Reading an antibody interface on Cas2

The surface this antibody Fv covers on the CRISPR-associated endoribonuclease Cas2 of Nanoarchaeum equitans is largely one helix rich in tyrosine, serine and lysine, bordered by a second helix and the N-terminal loop. All structures and binding effects described here are computed estimates, and none has been tested by experiment.

Target sequence: MQYKINMYAIVVYDVNVSRQNQIREFLRKYLYHVQRSVFEGEISPSSLYYMKKILQSYIGETDSLIIYVLRDKSCLMDKIVLGEDKDLQIY

Starting design: VH: QVQLVQSGAEVKKPGSSVKVSCKASGGTFDKAIINWVRQAPGQGLEWMGGIVPPSGTTNYAQKFQGRVTITADKSTSTAYMELSSLRSEDTAVYYCARDEQSDDDPDDFRAVWGQGTTVTVSS VL: QSVLTQPPSASGTPGQRVTISCSGSSSKIDFDILNWYQQLPGTAPKLLIYDYNVRSSGVPDRFSGSKSGTSASLAISGLQSEDEADYYCAAWGSSTDAWVFGGGIKLTVL

In silico complex, binder last:
């Protein structure tokens, strides 16, 4: 059995409305949709490579997309949610 | 199963250009990353650049910036690498390689290589 | 700039375990995005290992990968004559968006 090491990624974006659906649908393959423009979850190194390359190809001149990469999920000490849990409300 | 078939061997004179093709069969470019890697005789592998075919977005190794142009034609599932201002040290086997993920499992990473194209630059 | 260093050669006898290495500079190489390729004489490279320790489909479990610090290793147990080949590590740099290949190591099976 192979030992796998997953990273943890948080993607936050501010992109043109015309590209939001494309980016959102693509990110759902890898990560959980947690806020209007925020995705997060565990990801393998090869998937991170692939995801970053494809996202880079989607980004237009005025867009901003940030990927925070944590060594693993344990680097998140806590996730504190106030108000309604948006994880279950997919747009 | 995806296969990459490259164009045939080329003999070129210094100062000219070469354009190598890489056709995918049994798959599409929708989720592929195509990389070009060369290998001079008796030498190691050297990355030249890559393309994301759906968008045409490219990235090049700095050593080749300005001399290499990588393109893709999605309708024929074919990628191209053109190297200009050829010199004798550009004599090499040129490979295309396709990185992809399975539709069913994003952790199932695969890389498929073409058979290579020998380019000989001589006067 | 990032450099991946491999010894130029290694050797072993059938049935032996051999380990070959790939070393990067201490500060900037992300070995979690690291592949191992096998190149048999006269053929294109073949992916053996991705994500430094995950075997590609169809690769026998006698091939294994590991990493420690800025170094990655490919181990081949139960060495066979058909394992005689060149072996390359390659790493992708997220900041440079570029692949870097090690110089390759010729493995001879005696």
């Amino acid at each position: 059995m192979q030992y796998k090491i997953n990273m943890y990624a948080i993607v936050v974006y501010d992109v043109n409305v015309s590209r939001q659906n494309q980016i959102r649908e693509f990110l759902r393959k890898y990560l959980y949709h947690v806020q209007r423009s925020v995705f997060e979850g565990e990801i393998s190194p090869s998937s991170l490579y692939y995801m970053k390359k494809i996202l880079q190809s989607y980004i237009g001149e005025t867009d901003s997309l940030i990927i925070y990469v944590l060594r693993d999920k344990s680097c998140l000490m806590d996730k504190i949610v106030l108000g309604e849990d948006k994880d279950l409300q997919i747009y | 199963q995806v296969q990459l078939v490259q164009s045939g061997a080329e003999v070129k004179k210094p100062g000219s250009s070469v354009k190598v093709s890489c056709k995918a069969s049994g798959g599409t470019f929708d989720k592929a990353i195509i990389n070009w890697v060369r290998q001079a005789p008796g030498q190691g592998l050297e990355w030249m650049g890559g393309i994301v075919p759906p968008s045409g977005t490219t990235n090049y190794a700095q050593k080749f910036q300005g001399r290499v142009t990588i393109t893709a034609d999605k309708s024929t599932s074919t990628a191209y690498m053109e190297l200009s201002s050829l010199r004798s040290e550009d004599t090499a086997v040129y490979y295309c390689a396709r990185d992809e993920q399975s539709d069913d499992d994003p952790d199932d990473f695969r890389a498929v290589w073409g058979q290579g194209t020998t380019v000989t630059v001589s006067s | 700039q990032s450099v991946l260093t491999q010894p130029p050669s290694a050797s072993g006898t059938p049935g032996q375990r051999v380990t070959i290495s790939c070393s990067g500079s201490s500060s900037k190489i992300d070995f979690d995005i690291l592949n191992w390729y096998q190149q048999l004489p006269g053929t294109a490279p073949k992916l053996l290992i991705y994500d430094y320790n995950v075997r590609s489909s169809g690769v026998p479990d006698r091939f294994s990968g590991s990493k420690s610090g800025t170094s990655a290793s490919l181990a081949i147990s139960g060495l066979q004559s058909e394992d005689e080949a060149d072996y390359y590590c390659a790493a992708w740099g997220s900041s440079t968006d570029a692949w870097v290949f090690g110089g390759g190591i010729k493995l001879t099976v005696l």

Binder residues carry H: for the heavy chain or L: for the light chain and are numbered sequentially along each. Target residues have no prefix. Each candidate is made from and compared with the baseline, the best design so far, which changes only when a candidate improves on it.

What's the verdict on H:K31M/H:T57R/L:W92Y? Favourable: predicted binding improves, and all three mutations enter the baseline. In CDR-H1, H:K31 sits near the like-charged K29, whereas methionine packs against F26, Y50 and I54 and keeps the backbone hydrogen bond to Y50. H:R57 reaches beyond S57 to the backbones of Q56 and I59, and L:Y92 stays against Y49 while hydrogen-bonding to K52. Trading repulsion for hydrophobic contact plausibly helps, though that change is not tested alone.

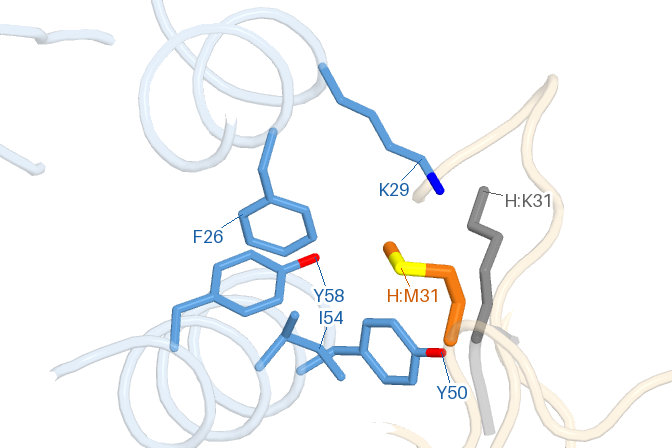
H:K31M near F26, K29, Y50 and I54, with the old side chain gray, the new one orange and target residues blue. Throughout, dashed lines are the polar contacts of just the one model drawn; some don't hold up in repeat predictions, and the text doesn't count them.

Would H:E100M/L:R55H/L:S94D be a gain or a loss for binding? A predicted loss. Either residue at H:100 only grazes Y50, and L:H55 gives up most of the arginine's contact with Q2. L:D94 replaces a backbone hydrogen bond to K52 with a salt bridge, which looks attractive, so the contacts offer no clear explanation.

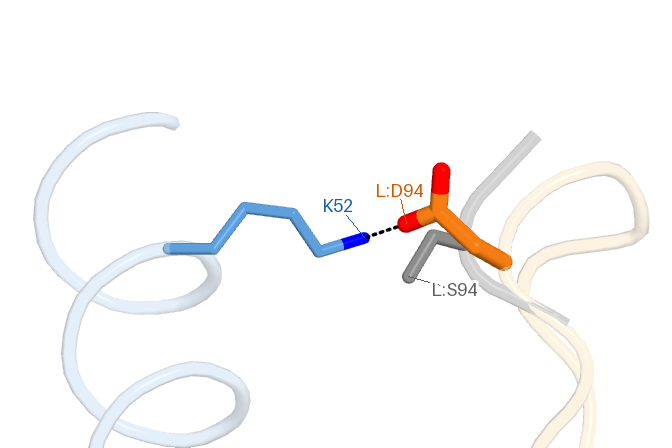
L:S94D beside K52.

Does H:D107S/L:I33L sacrifice binding strength? No, modelled strength improves, and both mutations are carried forward. H:S107 in CDR-H3 gives up a salt bridge with K4, while leucine in CDR-L1 adds S46 to the isoleucine's contacts with P45 and Y49. Elsewhere, H:N35 gains a hydrogen bond to Y49 and L:D30 pairs with R71. A closer fit at the start of the helix may outweigh the lost charge pair.

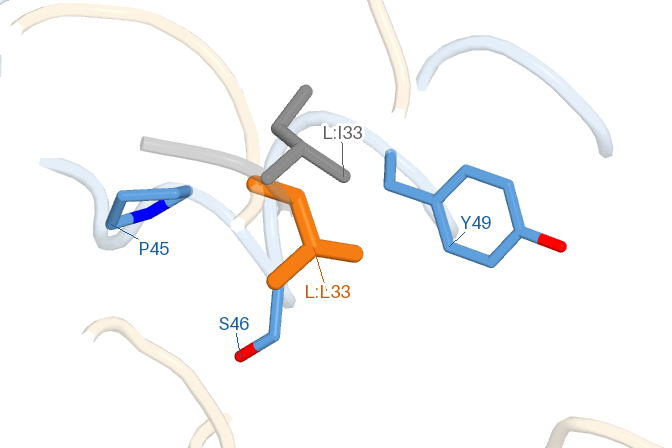
L:I33L with P45, S46 and Y49.

Does L:R55Q push affinity up or down? Neither direction, the prediction suggests. The CDR-L2 arginine only brushes Q2, and glutamine hydrogen-bonds to it. A bond to this terminal loop may be worth little more than the bonds to water it replaces.

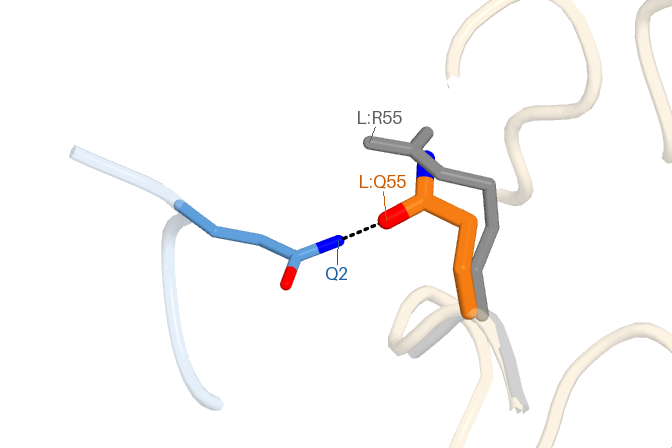
L:R55Q beside Q2.

What's the verdict on L:Y92D? Very unfavourable, with much weaker predicted binding. The CDR-L3 tyrosine lies against Y49 and hydrogen-bonds to K52, but aspartate hardly reaches Y49. The binder shifts, and H:M31 leaves F26 and I54. This position seems to need a large ring more than a negative charge, despite the lysines nearby.

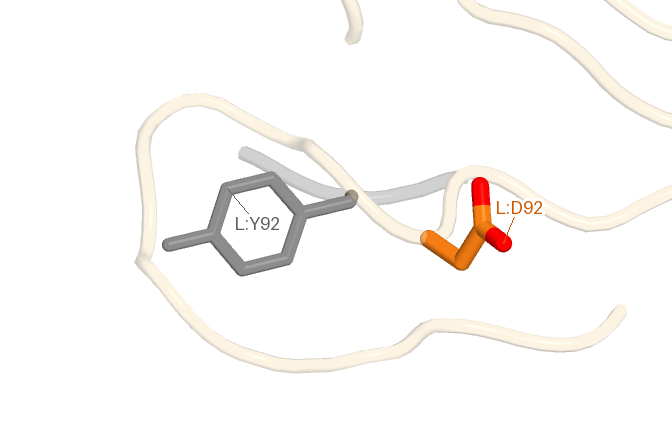
L:Y92D with the two binders superimposed and no target residue near enough to draw.

Would H:Q101L/H:P106Y be a gain or a loss? Neither one, as modelled. In CDR-H3, leucine replaces the glutamine's hydrogen bonds to Y30 and S47 with packing and stays against Y50. H:Y106 preserves the proline's contacts with Y30 and S47 and adds a hydrogen bond to K29, while L:D30 loses its salt bridge to R71. These exchanges appear to balance.

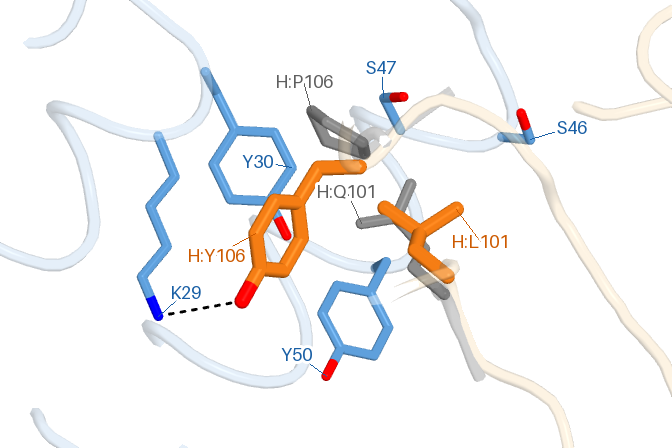
H:Q101L/H:P106Y among K29, Y30, S47 and Y50.

Does H:Q101D/L:F31P sacrifice binding strength? Yes, predicted strength falls. H:D101 still hydrogen-bonds to Y30 and S47, but it places a charge against the rings of Y30 and Y50, where shedding water may be costly. L:P31 loses the phenylalanine's contact with R71 and could also constrain CDR-L1. Either mutation may be responsible.

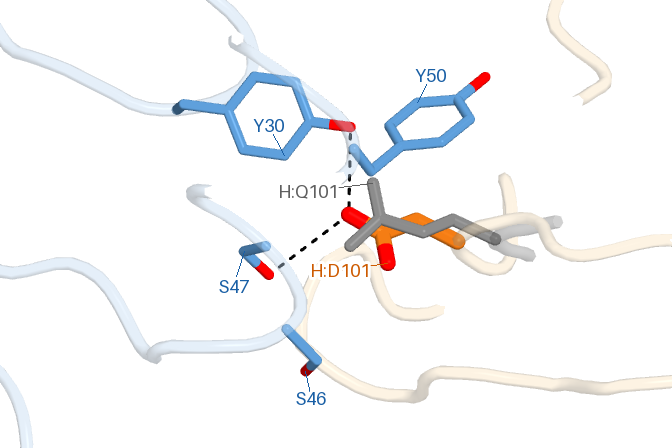
H:Q101D with Y30, S46, S47 and Y50.

Which way does L:Y92W move affinity? Neither way, by the computed result, so tyrosine stays. Tryptophan, the starting residue, also covers Y49, and it rests against K52 where tyrosine makes a hydrogen bond. Together with the aspartate result, this suggests that aromatic bulk matters more than that bond.

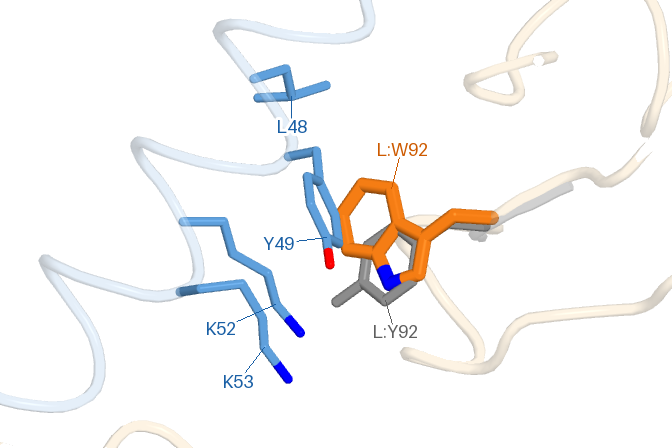
L:Y92W near L48, Y49, K52 and K53.

What's the verdict on H:R57L? Neutral: predicted binding is essentially unchanged. The CDR-H2 arginine touches Q56 and hydrogen-bonds to its backbone, while leucine simply lies against Q56 and S57. Neither the charge nor the bond appears essential.

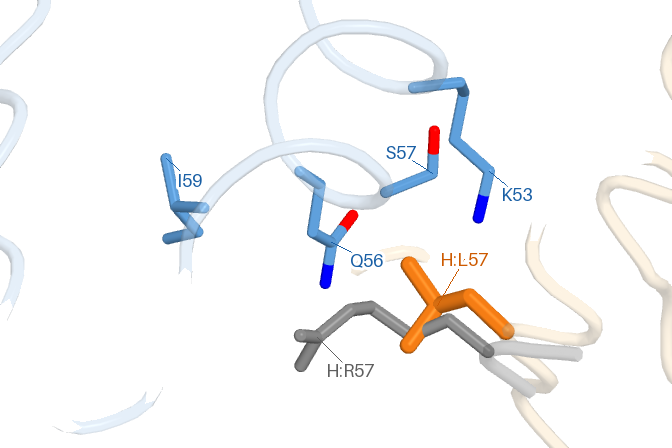
H:R57L near K53, Q56, S57 and I59.

Would H:R57F/L:L33N/L:R55H be a gain or a loss? A large predicted loss. In the baseline, H:R57 contacts Q56, L:L33 fits against P45, S46 and Y49, and L:R55 skims Q2. The candidate cannot be placed reliably on the target, so its contacts are unknown. Putting polar asparagine at the well-packed L:33 is one possible cause.

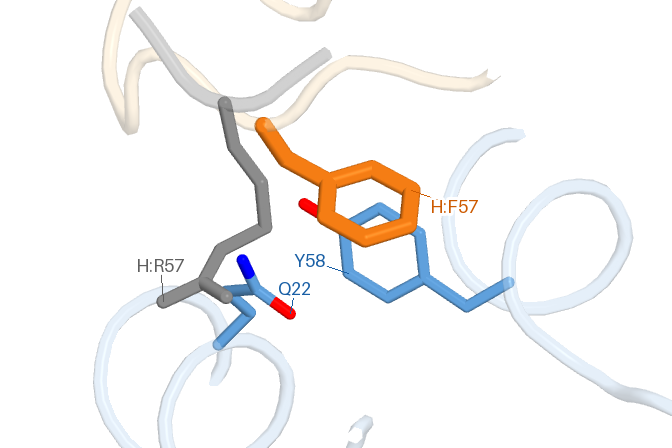
H:R57F with the binders superimposed and Q22 and Y58 drawn.

Does L:D51N sacrifice binding strength? No, modelled strength is preserved, though the baseline keeps aspartate. Asparagine drops a hydrogen bond to S44 but retains the packing against P45 and S46 and the bonds to the side chain and backbone of S46. This CDR-L2 position seems to depend on shape and hydrogen bonding more than on charge.

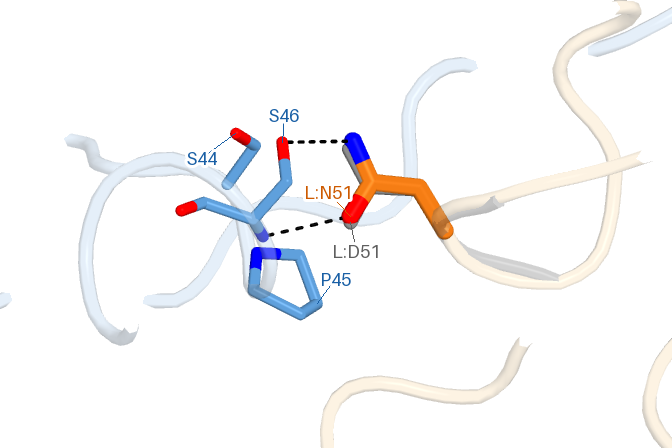
L:D51N beside S44, P45 and S46.

Does H:F109L/L:D51Y push affinity up or down? Far down, according to the prediction. H:L109 touches Y49 and Y50, where phenylalanine covers S46 and Y49. L:Y51 abandons the hydrogen bonds to S44 and S46 and lies against L48. The whole binder moves, perhaps because tyrosine is too bulky for the aspartate's site, though the lost CDR-H3 ring may also contribute.

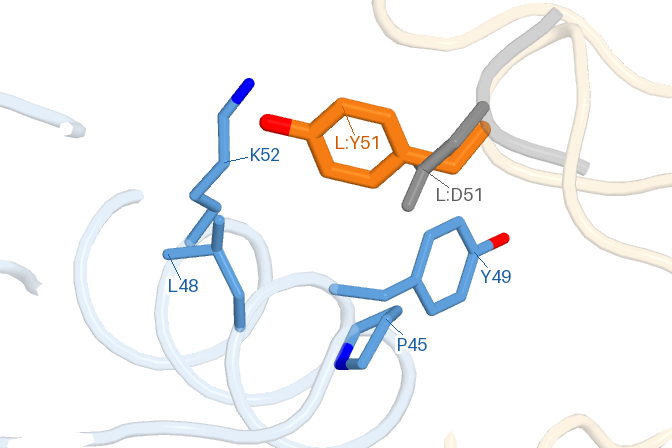
L:D51Y with the binders superimposed, near P45, L48, Y49 and K52.

What's the verdict on H:V52Q/L:D30W/L:W99V? Strongly unfavourable, with far weaker binding expected. H:Q52 keeps the valine's contact with K53 and adds hydrogen bonds to its backbone and to Q56. L:W30 trades the R71 salt bridge for contact with L48 and Y49. In CDR-L3, L:W99 both packs against Y49 and hydrogen-bonds to it, and valine does neither. That loss is a likely contributor, although it is not isolated.

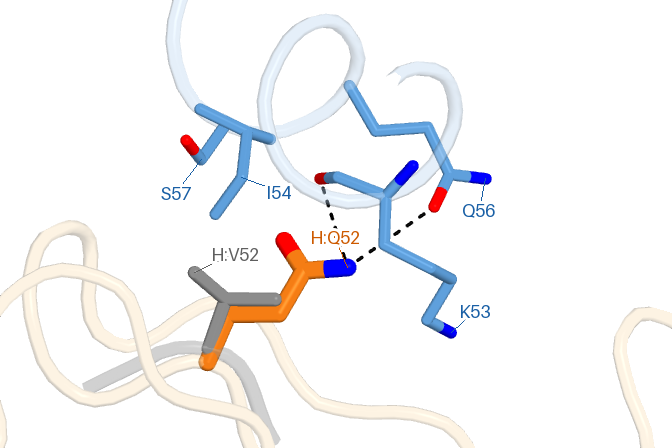
H:V52Q near K53, I54, Q56 and S57.

Would H:P54L be a gain or a loss? A predicted gain, and it joins the baseline. The CDR-H2 proline has no lasting contact with the target, whereas leucine reaches S57 and Y58 at the far end of the helix. Neighbouring H:S55 also gains a hydrogen bond to S57. This mutation earns the credit alone, probably by covering more surface and perhaps by freeing the loop to settle.

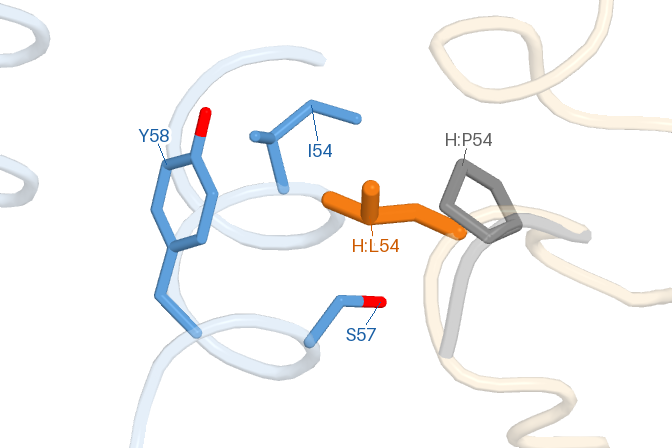
H:P54L with I54, S57 and Y58.

Does H:S107H sacrifice binding strength? No, computed strength holds about level, and serine stays. Serine only grazes K4 and S47, while histidine hydrogen-bonds to S47. Meanwhile L:Y52 and L:K67 lose contact with I5, which may offset the new bond.

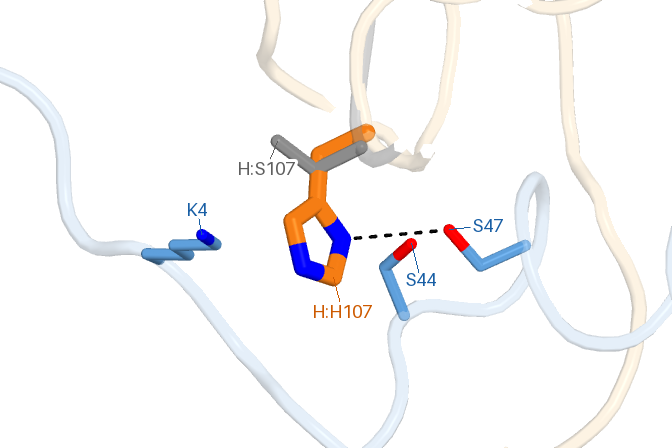
H:S107H near K4, S44 and S47.

Which way does H:V52F/H:D99E/L:S95F move affinity? Sharply down, as predicted from the model. H:F52 extends the valine's contact with K53 to I54 and S57, but H:L54 loses S57. H:E99 gives up the aspartate's hydrogen bond and close packing with Y49, and H:N35 loses its bond there too. Neither residue at L:95 engages the target steadily. Larger side chains may be crowding an already close fit.

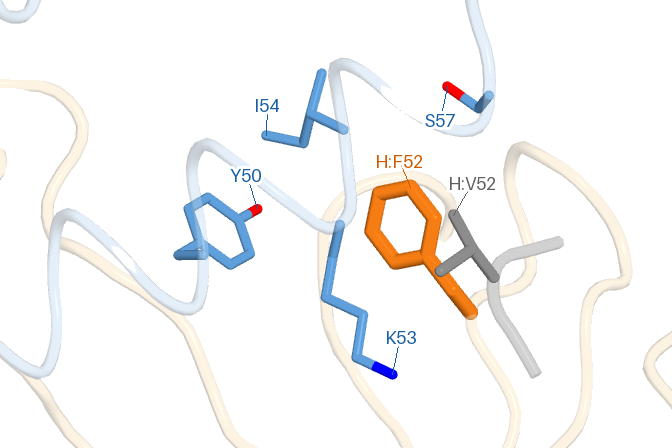
H:V52F among Y50, K53, I54 and S57.

What's the verdict on H:F109V/L:D51Q/L:N53D? Unfavourable, with weaker modelled binding. H:V109 loses the phenylalanine's contact with Y49 and scarcely meets S46, and both H:N35 and H:D99 lose their bonds to Y49. L:Q51 keeps the hydrogen bonds to S46, but L:D53 loses the asparagine's bond to the Y3 backbone. A looser grip on Y49 is a plausible cause, with the blame undivided among the mutations.

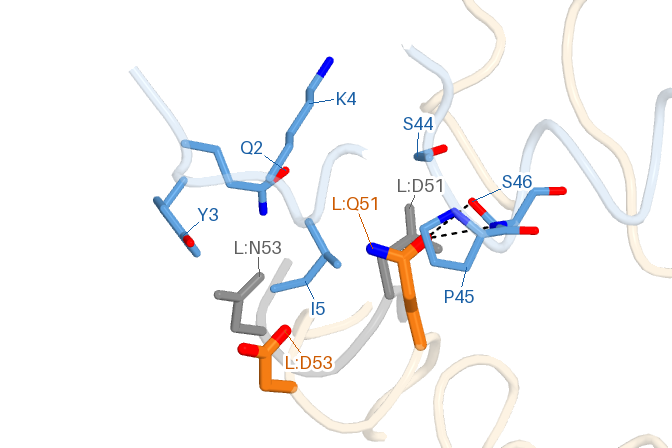
L:D51Q/L:N53D near Y3, K4, P45 and S46.

Would H:N35M/L:Y50L/L:D97L be a gain or a loss? A large computed loss. The mutations remove the H:N35 side chain that hydrogen-bonds to Y49, a framework tyrosine that skims S46, and the L:D97 charge that pairs with K52 and K53. No dependable bound arrangement emerges, so it is only an inference that the lost polar partners are responsible.

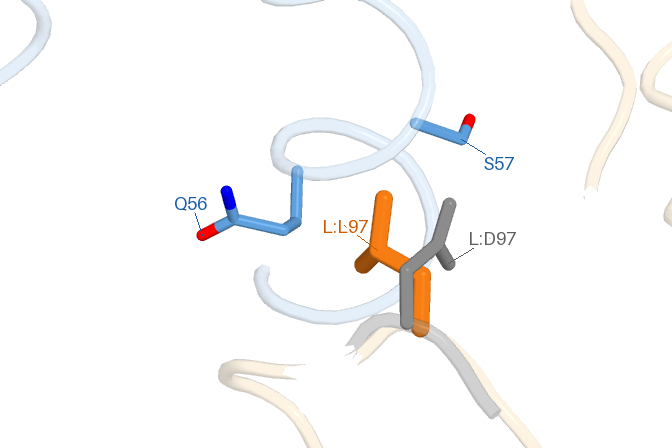
L:D97L with the binders superimposed and Q56 and S57 drawn.

Does L:F31D/L:N53M sacrifice binding strength? No, predicted strength is preserved, and the baseline stands. L:D31 loses the phenylalanine's contact with R71, while L:M53 exchanges a hydrogen bond to the Y3 backbone for packing against Y3 and I5. L:I29 also picks up M7 and V69, suggesting that this edge of the interface can swap one set of contacts for another.

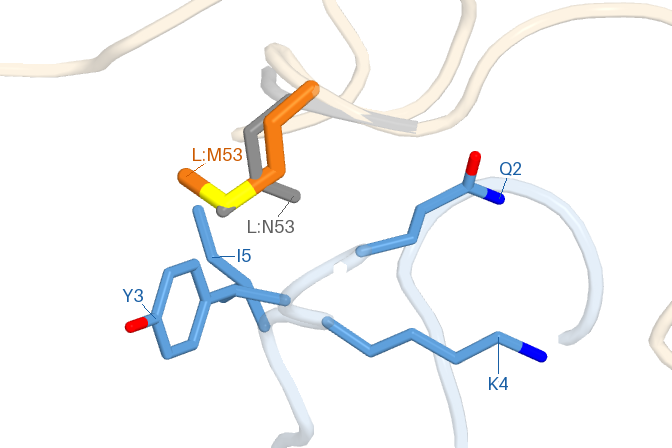
L:N53M beside Q2, Y3, K4 and I5.

The best design overall carries H:K31M/H:P54L/H:T57R/H:D107S/L:I33L/L:W92Y. It is predicted to bind far better than the starting design, with a confidently modelled interface.

Final design: VH: QVQLVQSGAEVKKPGSSVKVSCKASGGTFDMAIINWVRQAPGQGLEWMGGIVPLSGRTNYAQKFQGRVTITADKSTSTAYMELSSLRSEDTAVYYCARDEQSDDDPSDFRAVWGQGTTVTVSS VL: QSVLTQPPSASGTPGQRVTISCSGSSSKIDFDLLNWYQQLPGTAPKLLIYDYNVRSSGVPDRFSGSKSGTSASLAISGLQSEDEADYYCAAYGSSTDAWVFGGGIKLTVL

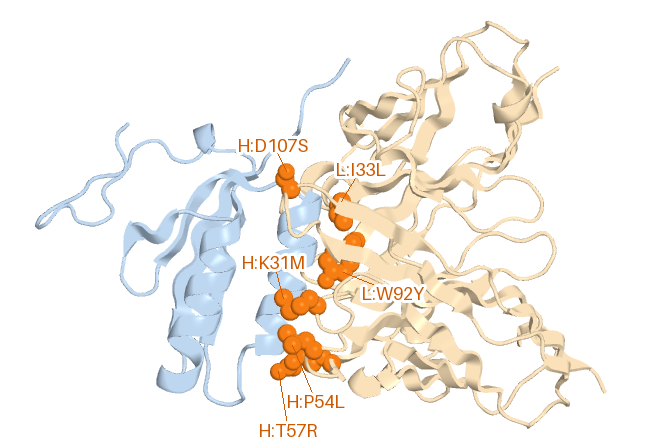
The final complex, with the target pale blue, the binder pale orange and the side chains that differ from the start as orange spheres.

The predictions favour a binder that encloses Y49. That means aromatic side chains at L:92, L:99 and H:109, with tyrosine or tryptophan serving equally at L:92, and short hydrogen-bonding side chains at H:35 and H:99. At the start of the helix, P45 and S46 suit leucine at L:33 and aspartate or asparagine at L:51. Farther along, the favoured designs offer L:D97 to K52 and K53, methionine at H:31 to I54, and leucine at H:54 to S57 and Y58. Single mutations support the preferences at L:92, L:51 and H:54, while the others are inferred from combined changes.

There is more freedom at H:57, H:107 and L:55, where making or breaking a hydrogen bond can leave predicted binding unchanged. The predictions argue against shrinking the rings around Y49 or removing the polar partners of Y49 and the lysines. They also suggest avoiding extra bulk at H:52 and H:99 or a ring at L:51, even when the larger side chain finds new contacts.